Designing a helical minibinder for a Rap1 C-terminal domain-containing protein

How can a small protein cover a greasy patch while also suiting the polar groups around it? That is the problem posed by this site on a TRF2-interacting telomeric protein/Rap1 C-terminal domain-containing protein from unclassified Betaproteobacteria. Its helices present alanines and larger aliphatic side chains, alongside glutamates, a tyrosine and a loop offering backbone hydrogen bonds.

Target sequence: MIWMEHSEALSIVRSLANGVDPGNGEAFAPESPYQRVETVRALFVAAEALEQAGRAERRRSELPAKTGQPWSENEDRNLLASFDAGRGLADLAAEHQRTQTGIRARLVKYGRLAG

Starting binder, 64 residues in two helices: PPPSLEEIALVVARNVLIEVRDDLRERIARNGGGSPEMRERLRTLESSIAIVSELIEYPRRKRQ

In silico complex, binder last:
């Protein structure tokens, strides 16, 4: 799973930033190039980037399949027909594999709901 | 456009990971294939290099 791989990478990079060799679990010598301030600062910045990427990936993997994809004319017609037939937003979201927020926004665009 | 501080930091992190990975590979070779723990550390290091590399490459591909 991709988010587990981000978590592993984050742990390794944090180990480096804290002056610990992930290859053997021991502290780097004080004179090691990996103890230089510039390197340590860069490692902490990289760790933050990894953490943010992992959060974004987890959010994406929890979203419905069509989230963020453009709407076709056929999908729009199906949405409007289903809504006009009385389907609720939760059912429409599941049917279209989109978020309820996305369904609501599209219905507002077509004048079926108030903005 | 010039590389962001984040991109520069990720390149530094990748270089450090590669150096540590190469050292572990050499130790494994000297020790008859290494212990299961050494091999797991190697797998994790290689996976980490791949993930950091993807974070570096992804924005560059989008700019093309």
């Amino acid at each position: 799973m991709i988010w587990m791989e981000h978590s592993e990478a984050l742990s390794i990079v944090r180990s480096l930033a804290n002056g610990v060799d992930p290859g053997n679990g021991e502290a780097f010598a004080p004179e090691s190039p990996y103890q230089r301030v510039e390197t340590v600062r860069a490692l902490f910045v990289a760790a933050e980037a990894l953490e943010q990427a992992g959060r974004a990936e987890r959010r994406r993997s929890e979203l419905p399949a069509k989230t963020g994809q453009p709407w076709s004319e056929n999908e729009d017609r199906n949405l409007l027909a289903s809504f006009d037939a009385g389907r609720g937003l939760a059912d429409l979201a599941a049917e279209h594999q989109r978020t309820q927020t996305g369904i609501r926004a599209r219905l507002v665009k077509y004048g079926r709901l108030a903005g | 456009p010039p590389p962001s501080l984040e991109e520069i930091a990720l390149v530094v992190a990748r270089n450090v990971l590669i150096e540590v990975r190469d050292d572990l590979r050499e130790r494994i070779a000297r020790n008859g294939g290494g212990s299961p723990e050494m091999r797991e550390r190697l797998r994790t290091l290689e996976s980490s290099i791949a993930i950091v590399s993807e974070l570096i490459e992804y924005p560059r591909r989008k700019r093309q």

All structures and outcomes here are computed predictions, with nothing measured in a laboratory. Target residues are always marked "target"; all others belong to the binder. Each design is made from, and compared with, the best design so far.

1. V12L lengthens a helix 1 valine resting on target A42. Is predicted binding stronger or weaker? Result: Weaker, so V12 stays. Leucine still meets target A42, but L10 and L55 each lose a contact while others form elsewhere. The extra bulk may shift how the helices sit.

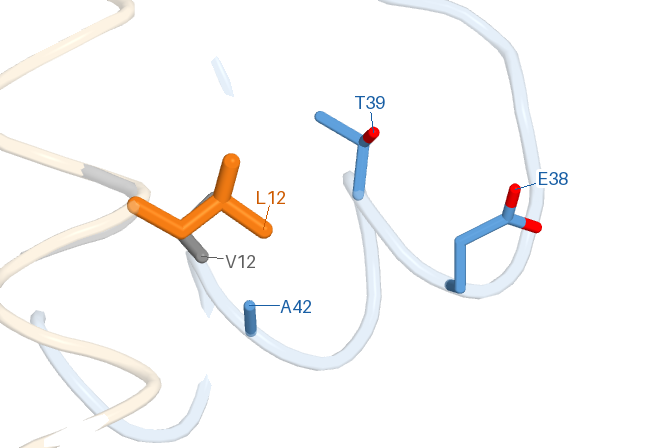
V12L near target E38, T39 and A42, with the old side chain gray, the new one orange and target residues blue. Each close-up shows one of several predicted models, with close polar atoms joined by dashes; some don't hold up in repeat predictions, and the text doesn't count them.

2. S47T adds a methyl group to a helix 2 serine that grazes target E5 and E8. Should it be avoided? Result: Not necessarily; it is predicted to be neutral, and is not kept. Threonine leans on target E5, apparently to little benefit.

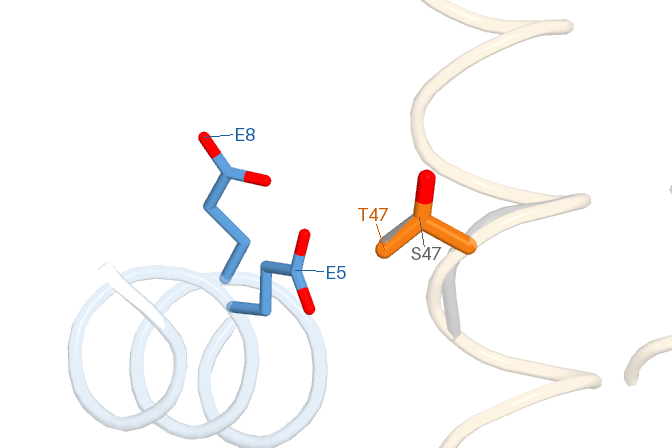
S47T beside target E5 and E8.

3. A9I enlarges a helix 1 alanine lying against target A42 and V45. Is it correct that this outperforms the best design so far? Result: Incorrect; predicted binding is on par, and A9 stays. The binder adopts a different pose, with I9 on target M4, A9 and I12, suggesting that isoleucine does not fit the original spot.

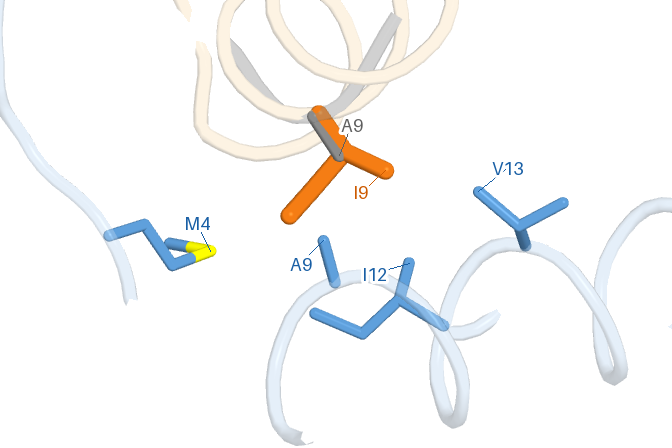
A9I with target M4, A9, I12 and V13, the old binder laid onto the new pose.

4. S47V puts a nonpolar side chain where serine skims target E5 and E8. What would you expect this to do to binding? Result: Probably nothing, the prediction says, so S47 stays. Like threonine, valine meets target E5, a contact that seems to matter little here.

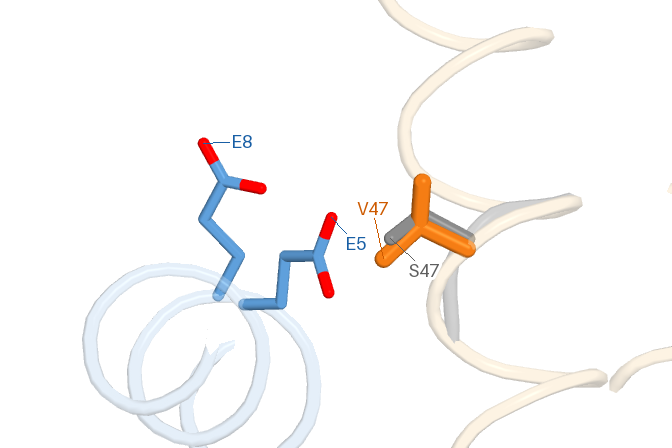
S47V beside target E5 and E8.

5. A9M and A13R enlarge two helix 1 alanines. A9 touches target A42 and V45, while A13 just reaches target L43 and A46. Is predicted binding stronger or weaker? Result: Far weaker, and both are dropped. No reliable pose emerges. Long side chains probably crowd this close approach, and arginine may bury a charge, but neither replacement can be blamed alone.

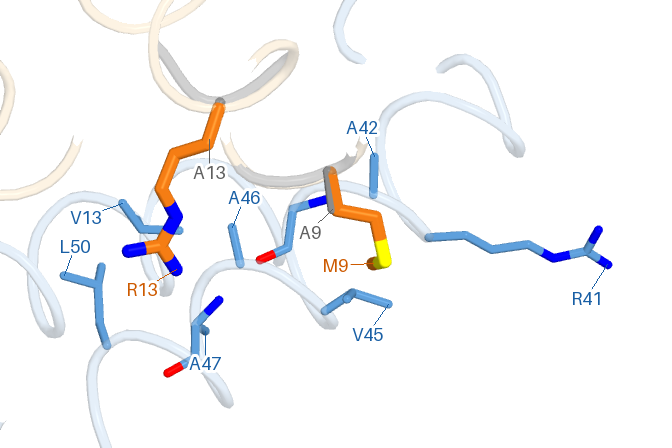
A9M and A13R near target A42, L43, V45 and A46, the variant laid onto the earlier design's pose.

6. I51V trims a helix 2 side chain that contacts target E5, H6 and A9. Should it be avoided? Result: No, it boosts predicted binding and is carried forward. Valine keeps the same partners, and L45 now reaches target P22. The smaller side chain may let helix 2 settle more snugly.

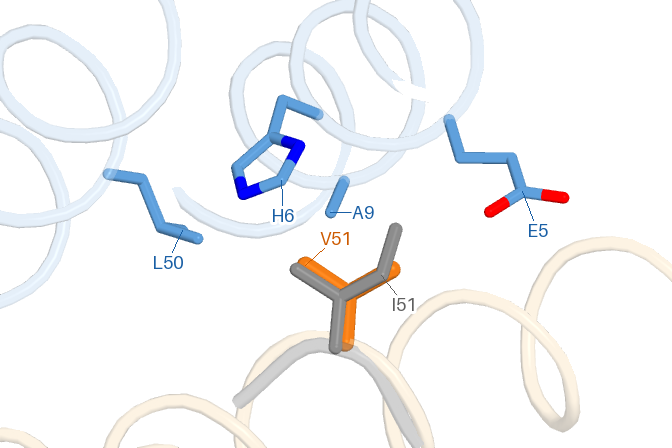
I51V among target E5, H6, A9 and L50.

7. L17I and R27T alter helix 1, where L17 rests on target L16 and R27 brushes target G23 and N24. Is it correct that this pair beats the best design so far? Result: Incorrect; it is predicted to underperform and is dropped. The pose changes, with I17 on target A46 and T27 lacking a lasting partner. Branching near the backbone or losing arginine's reach could be responsible.

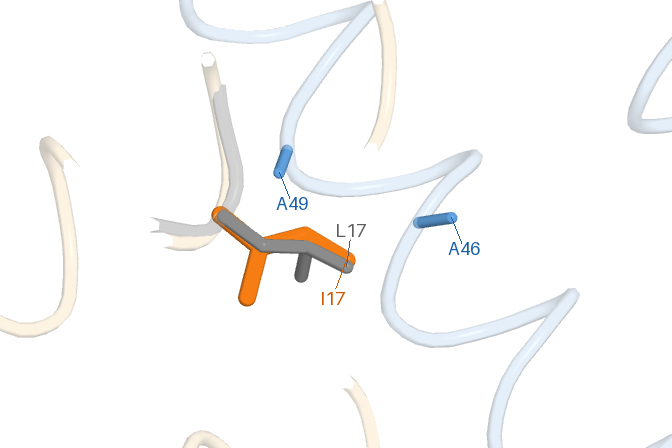
L17I with target A46 and A49, the old binder laid onto the new pose.

8. A9I is now paired with R60Q. A9 sits against target A42, V45 and A46, and R60, late in helix 2, grazes target Q52. What would you expect for binding? Result: Probably a loss, according to the prediction, so neither is kept. I9 again meets target M4, A9 and I12 in a changed pose, and Q60 has no stable contact. The difference from design 3 could reflect R60Q or the presence of V51.

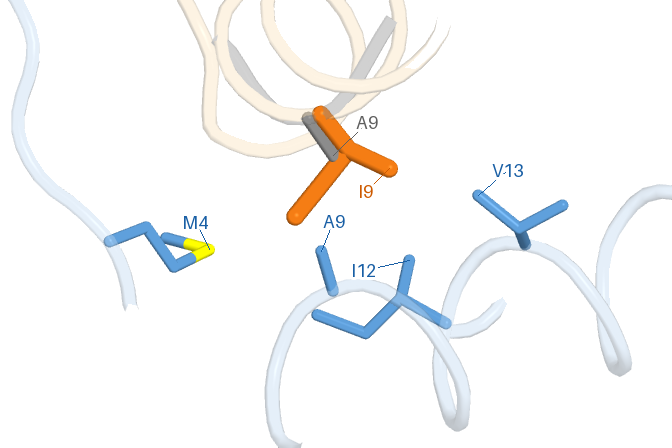
A9I near target M4, A9, I12 and V13, the old binder overlaid on the new pose.

9. T44K replaces a helix 2 threonine that touches target E8 and I12. Is predicted binding stronger or weaker? Result: Stronger, and K44 joins V51 in the best design so far. Lysine keeps both partners, and S48 gains target I12. Its hydrocarbon stem plausibly suits the isoleucine and its charge the glutamate, although no salt bridge is modelled for it.

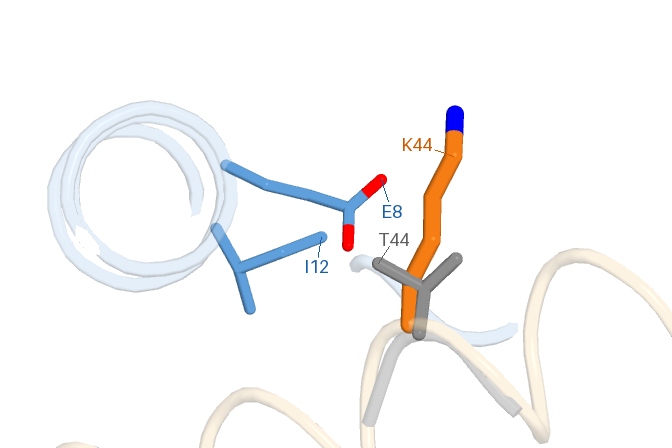
T44K beside target E8 and I12.

10. R41N shortens a helix 2 arginine that hydrogen-bonds to the backbone of target P22 and lies along target G23 and N24. Should it be avoided? Result: Yes, predicted binding drops, so R41 stays. Asparagine keeps the hydrogen bond but covers only target P22. Among other shifts, E19 loses its hydrogen bond to target Y34. Arginine's reach along the loop seems to matter.

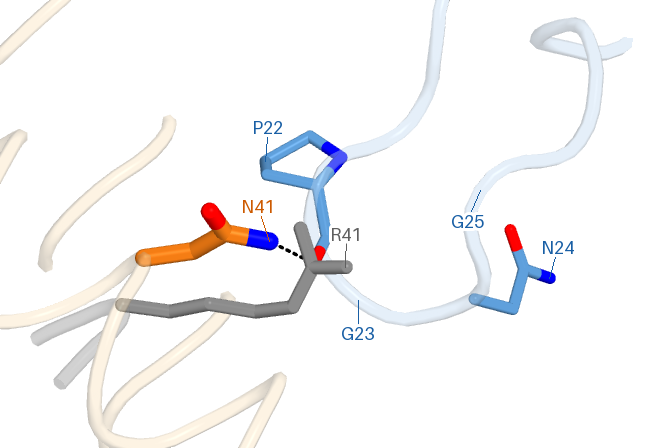
R41N at target P22, G23, N24 and G25.

11. E6A removes an acidic side chain that meets target A49 from early in helix 1. Is it correct that this improves on the best design so far? Result: Incorrect; computed performance is level, and E6 stays. Alanine only skims target V45 and A49, while A9 gains target A46, perhaps offsetting the loss.

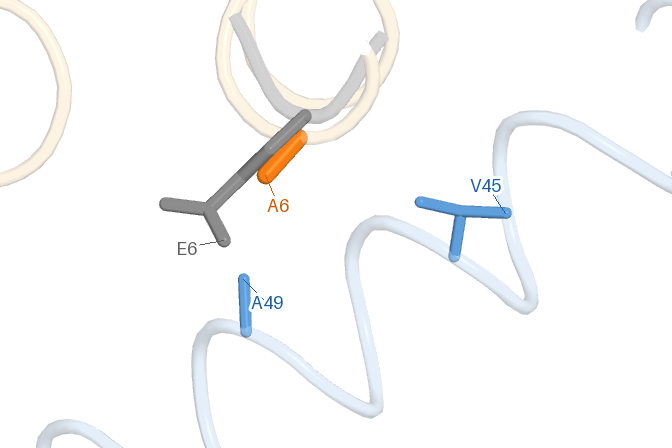
E6A near target V45 and A49.

12. R41Y puts an aromatic ring in place of the arginine spanning target P22, G23 and N24. What should happen to binding, if anything? Result: It is expected to weaken, and R41 stays. Tyrosine hydrogen-bonds to target D21 and the backbone of target G23, but V16 and L17 both leave target L16. The new bonds may come at the cost of nonpolar packing.

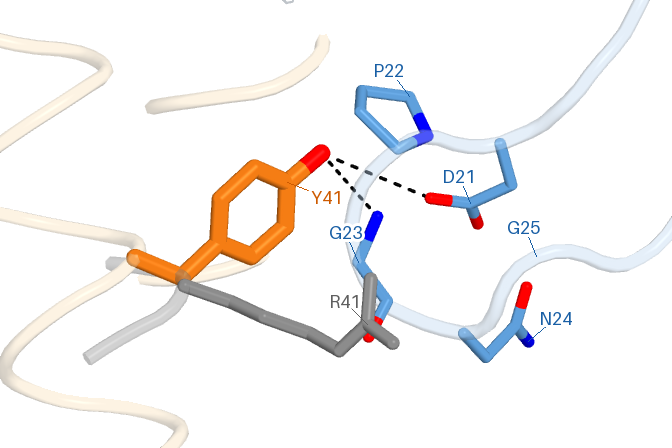
R41Y at target D21, P22, G23 and N24.

13. E19M replaces a helix 1 glutamate that lies against and hydrogen-bonds to target Y34, while R60D reverses a charge touching target Q52. Is predicted binding stronger or weaker? Result: Neither; it is about equal, and the pair is not kept. M19 touches target Y34 without the bond, and D60 loses contact. Binder R61 gains a salt bridge to target E57 and a backbone hydrogen bond with target R60, whose like charge is close. Gains and losses may cancel.

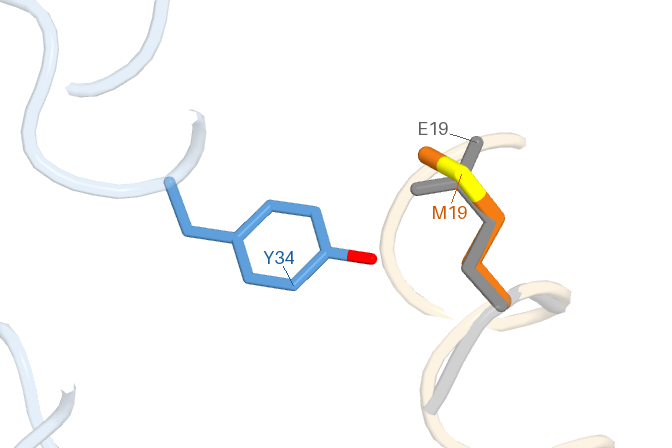
E19M beside target Y34.

14. E26A removes a helix 1 charge that has no lasting contact with the target. Should it be avoided? Result: Not necessarily; the prediction is neutral, and E26 stays. Alanine also finds no partner, as fits a position outside the interface.

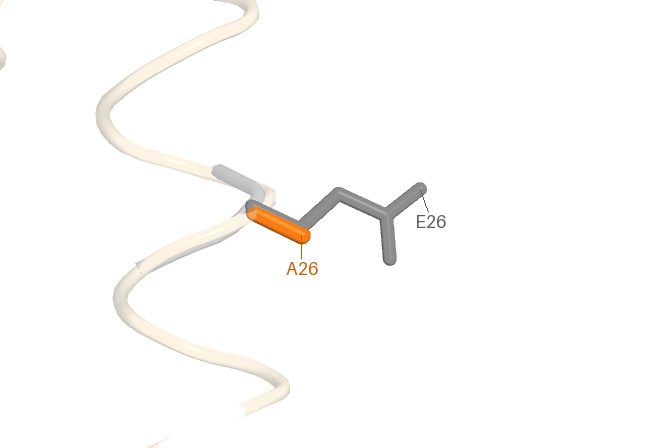
E26A, with no target residue close enough to draw.

15. D23N in helix 1 and P59Y in helix 2 change residues that do not consistently touch the target. Is it correct that they outperform the best design so far? Result: Correct; predicted binding improves, and both are carried forward. N23 remains unengaged, Y59 brushes target A49, and A9 gains target A46. These contacts hardly explain the gain. Removing proline may steady the helix, or losing a negative charge may help, but neither is tested alone.

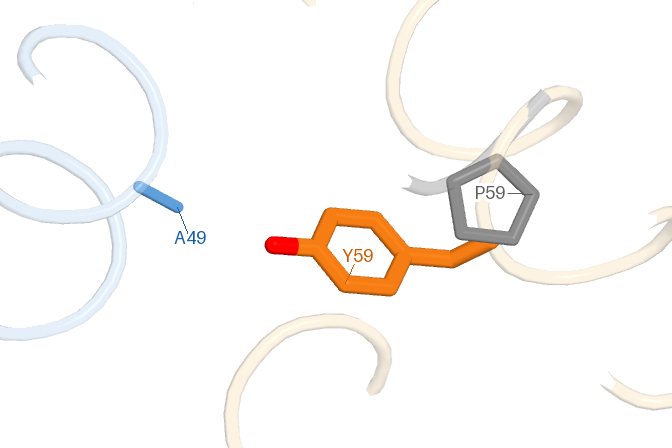
P59Y near target A49.

16. V16F enlarges a helix 1 valine nestled against target L16 and Y34. What would you expect this to do to binding? Result: Probably weaken it, by the prediction, so V16 stays. The ring meets target Y34 and T39 but leaves target L16, and E19 loses its packing against target Y34. Phenylalanine appears too large for the valine's niche.

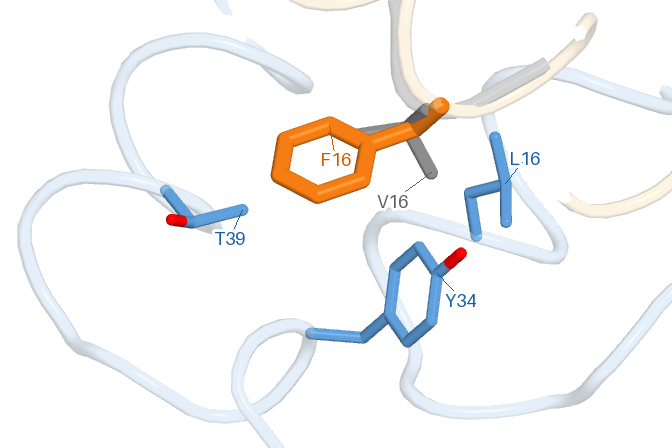
V16F among target L16, Y34 and T39.

17. E19D shortens the acidic side chain that touches and hydrogen-bonds to target Y34. Is predicted binding stronger or weaker? Result: Neither, and E19 stays. Aspartate preserves both interactions, so either length seems to serve.

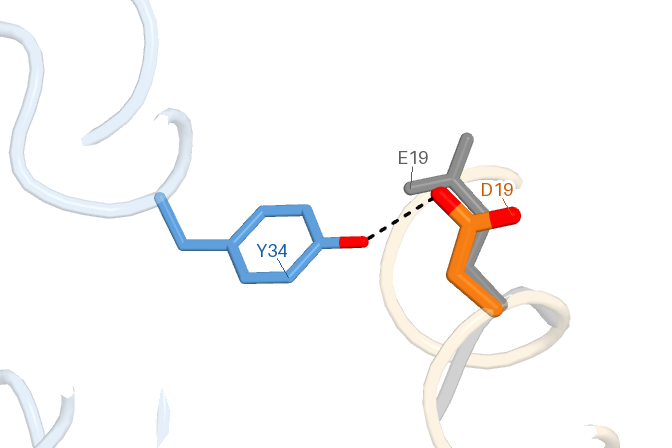
E19D beside target Y34.

18. E19Y replaces that same partner of target Y34, and V51D puts an acid where valine meets target E5, H6 and A9. Should this pair be avoided? Result: Yes, predicted binding falls sharply, and both are dropped. The binder cannot be placed with confidence. Burying aspartate beside target E5 is a likely cause, though the tyrosine may contribute.

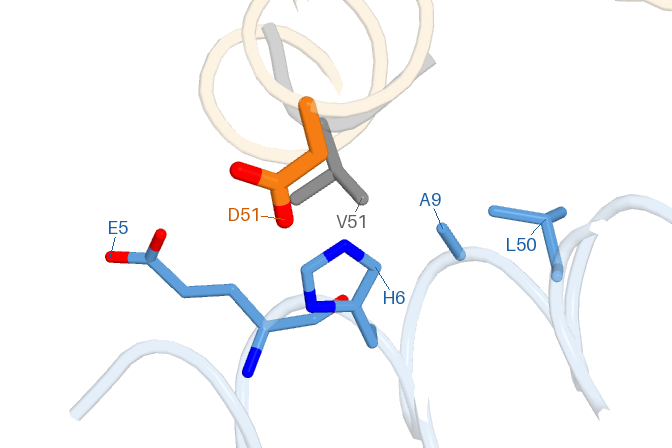
V51D among target E5, H6, A9 and L50.

19. L55H brings a polar ring to a helix 2 position covering target A49, L50 and A53. Is it correct that this beats the best design so far? Result: Incorrect; predicted binding is comparable, and L55 stays. Histidine meets target M1 and L50. L10 moves from target A49 to target L50, while V51 and V52 each lose a contact, in what looks like an even trade.

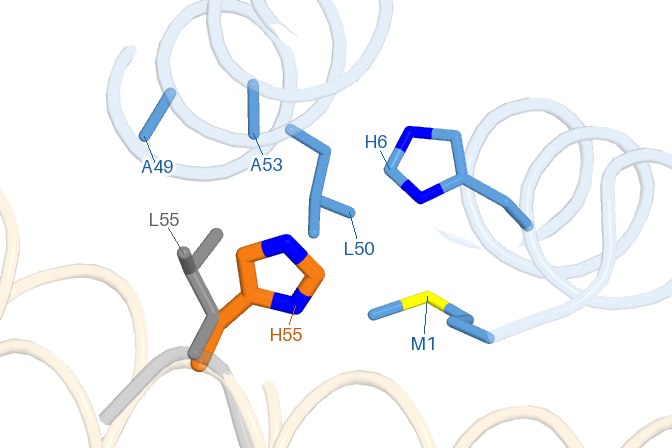
L55H among target M1, H6, A49, L50 and A53.

The best design overall carries I51V, T44K, D23N and P59Y. It is predicted to bind far better than the starting binder, and its interface is modelled with confidence.

Final sequence: PPPSLEEIALVVARNVLIEVRDNLRERIARNGGGSPEMRERLRKLESSIAVVSELIEYYRRKRQ

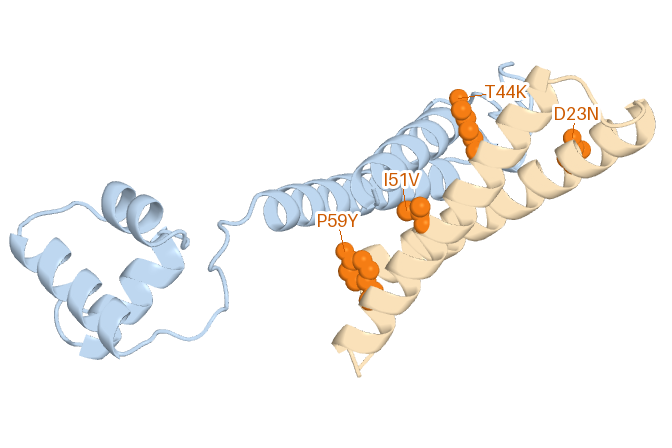
The final complex, with the target pale blue, the binder pale orange and side chains that differ from the start as orange spheres.

What does this target want from a binder? On helix 1, the predictions favor compact nonpolar side chains: A9 against target A42, V45 and A46, V12 on target A42, and V16 against target L16 and Y34, with L10 and L17 extending the patch. On helix 2, they favor valine over isoleucine at position 51, facing target E5, H6 and A9, while V52 and L55 cover target L50.

Around this core, the predictions favor long, positive side chains: R41 along target P22 to N24, and K44 beside target E8, which also forms a salt bridge with R43. N23 and Y59 are favored as a pair, and positions 6, 19, 26, 47 and 55 tolerate some change. The predictions argue against extra bulk at positions 12 and 16, and against asparagine or tyrosine at 41. With less certain blame, since these replacements come in pairs, they also disfavor long side chains at 9 and 13, L17I with R27T, and an acid at 51.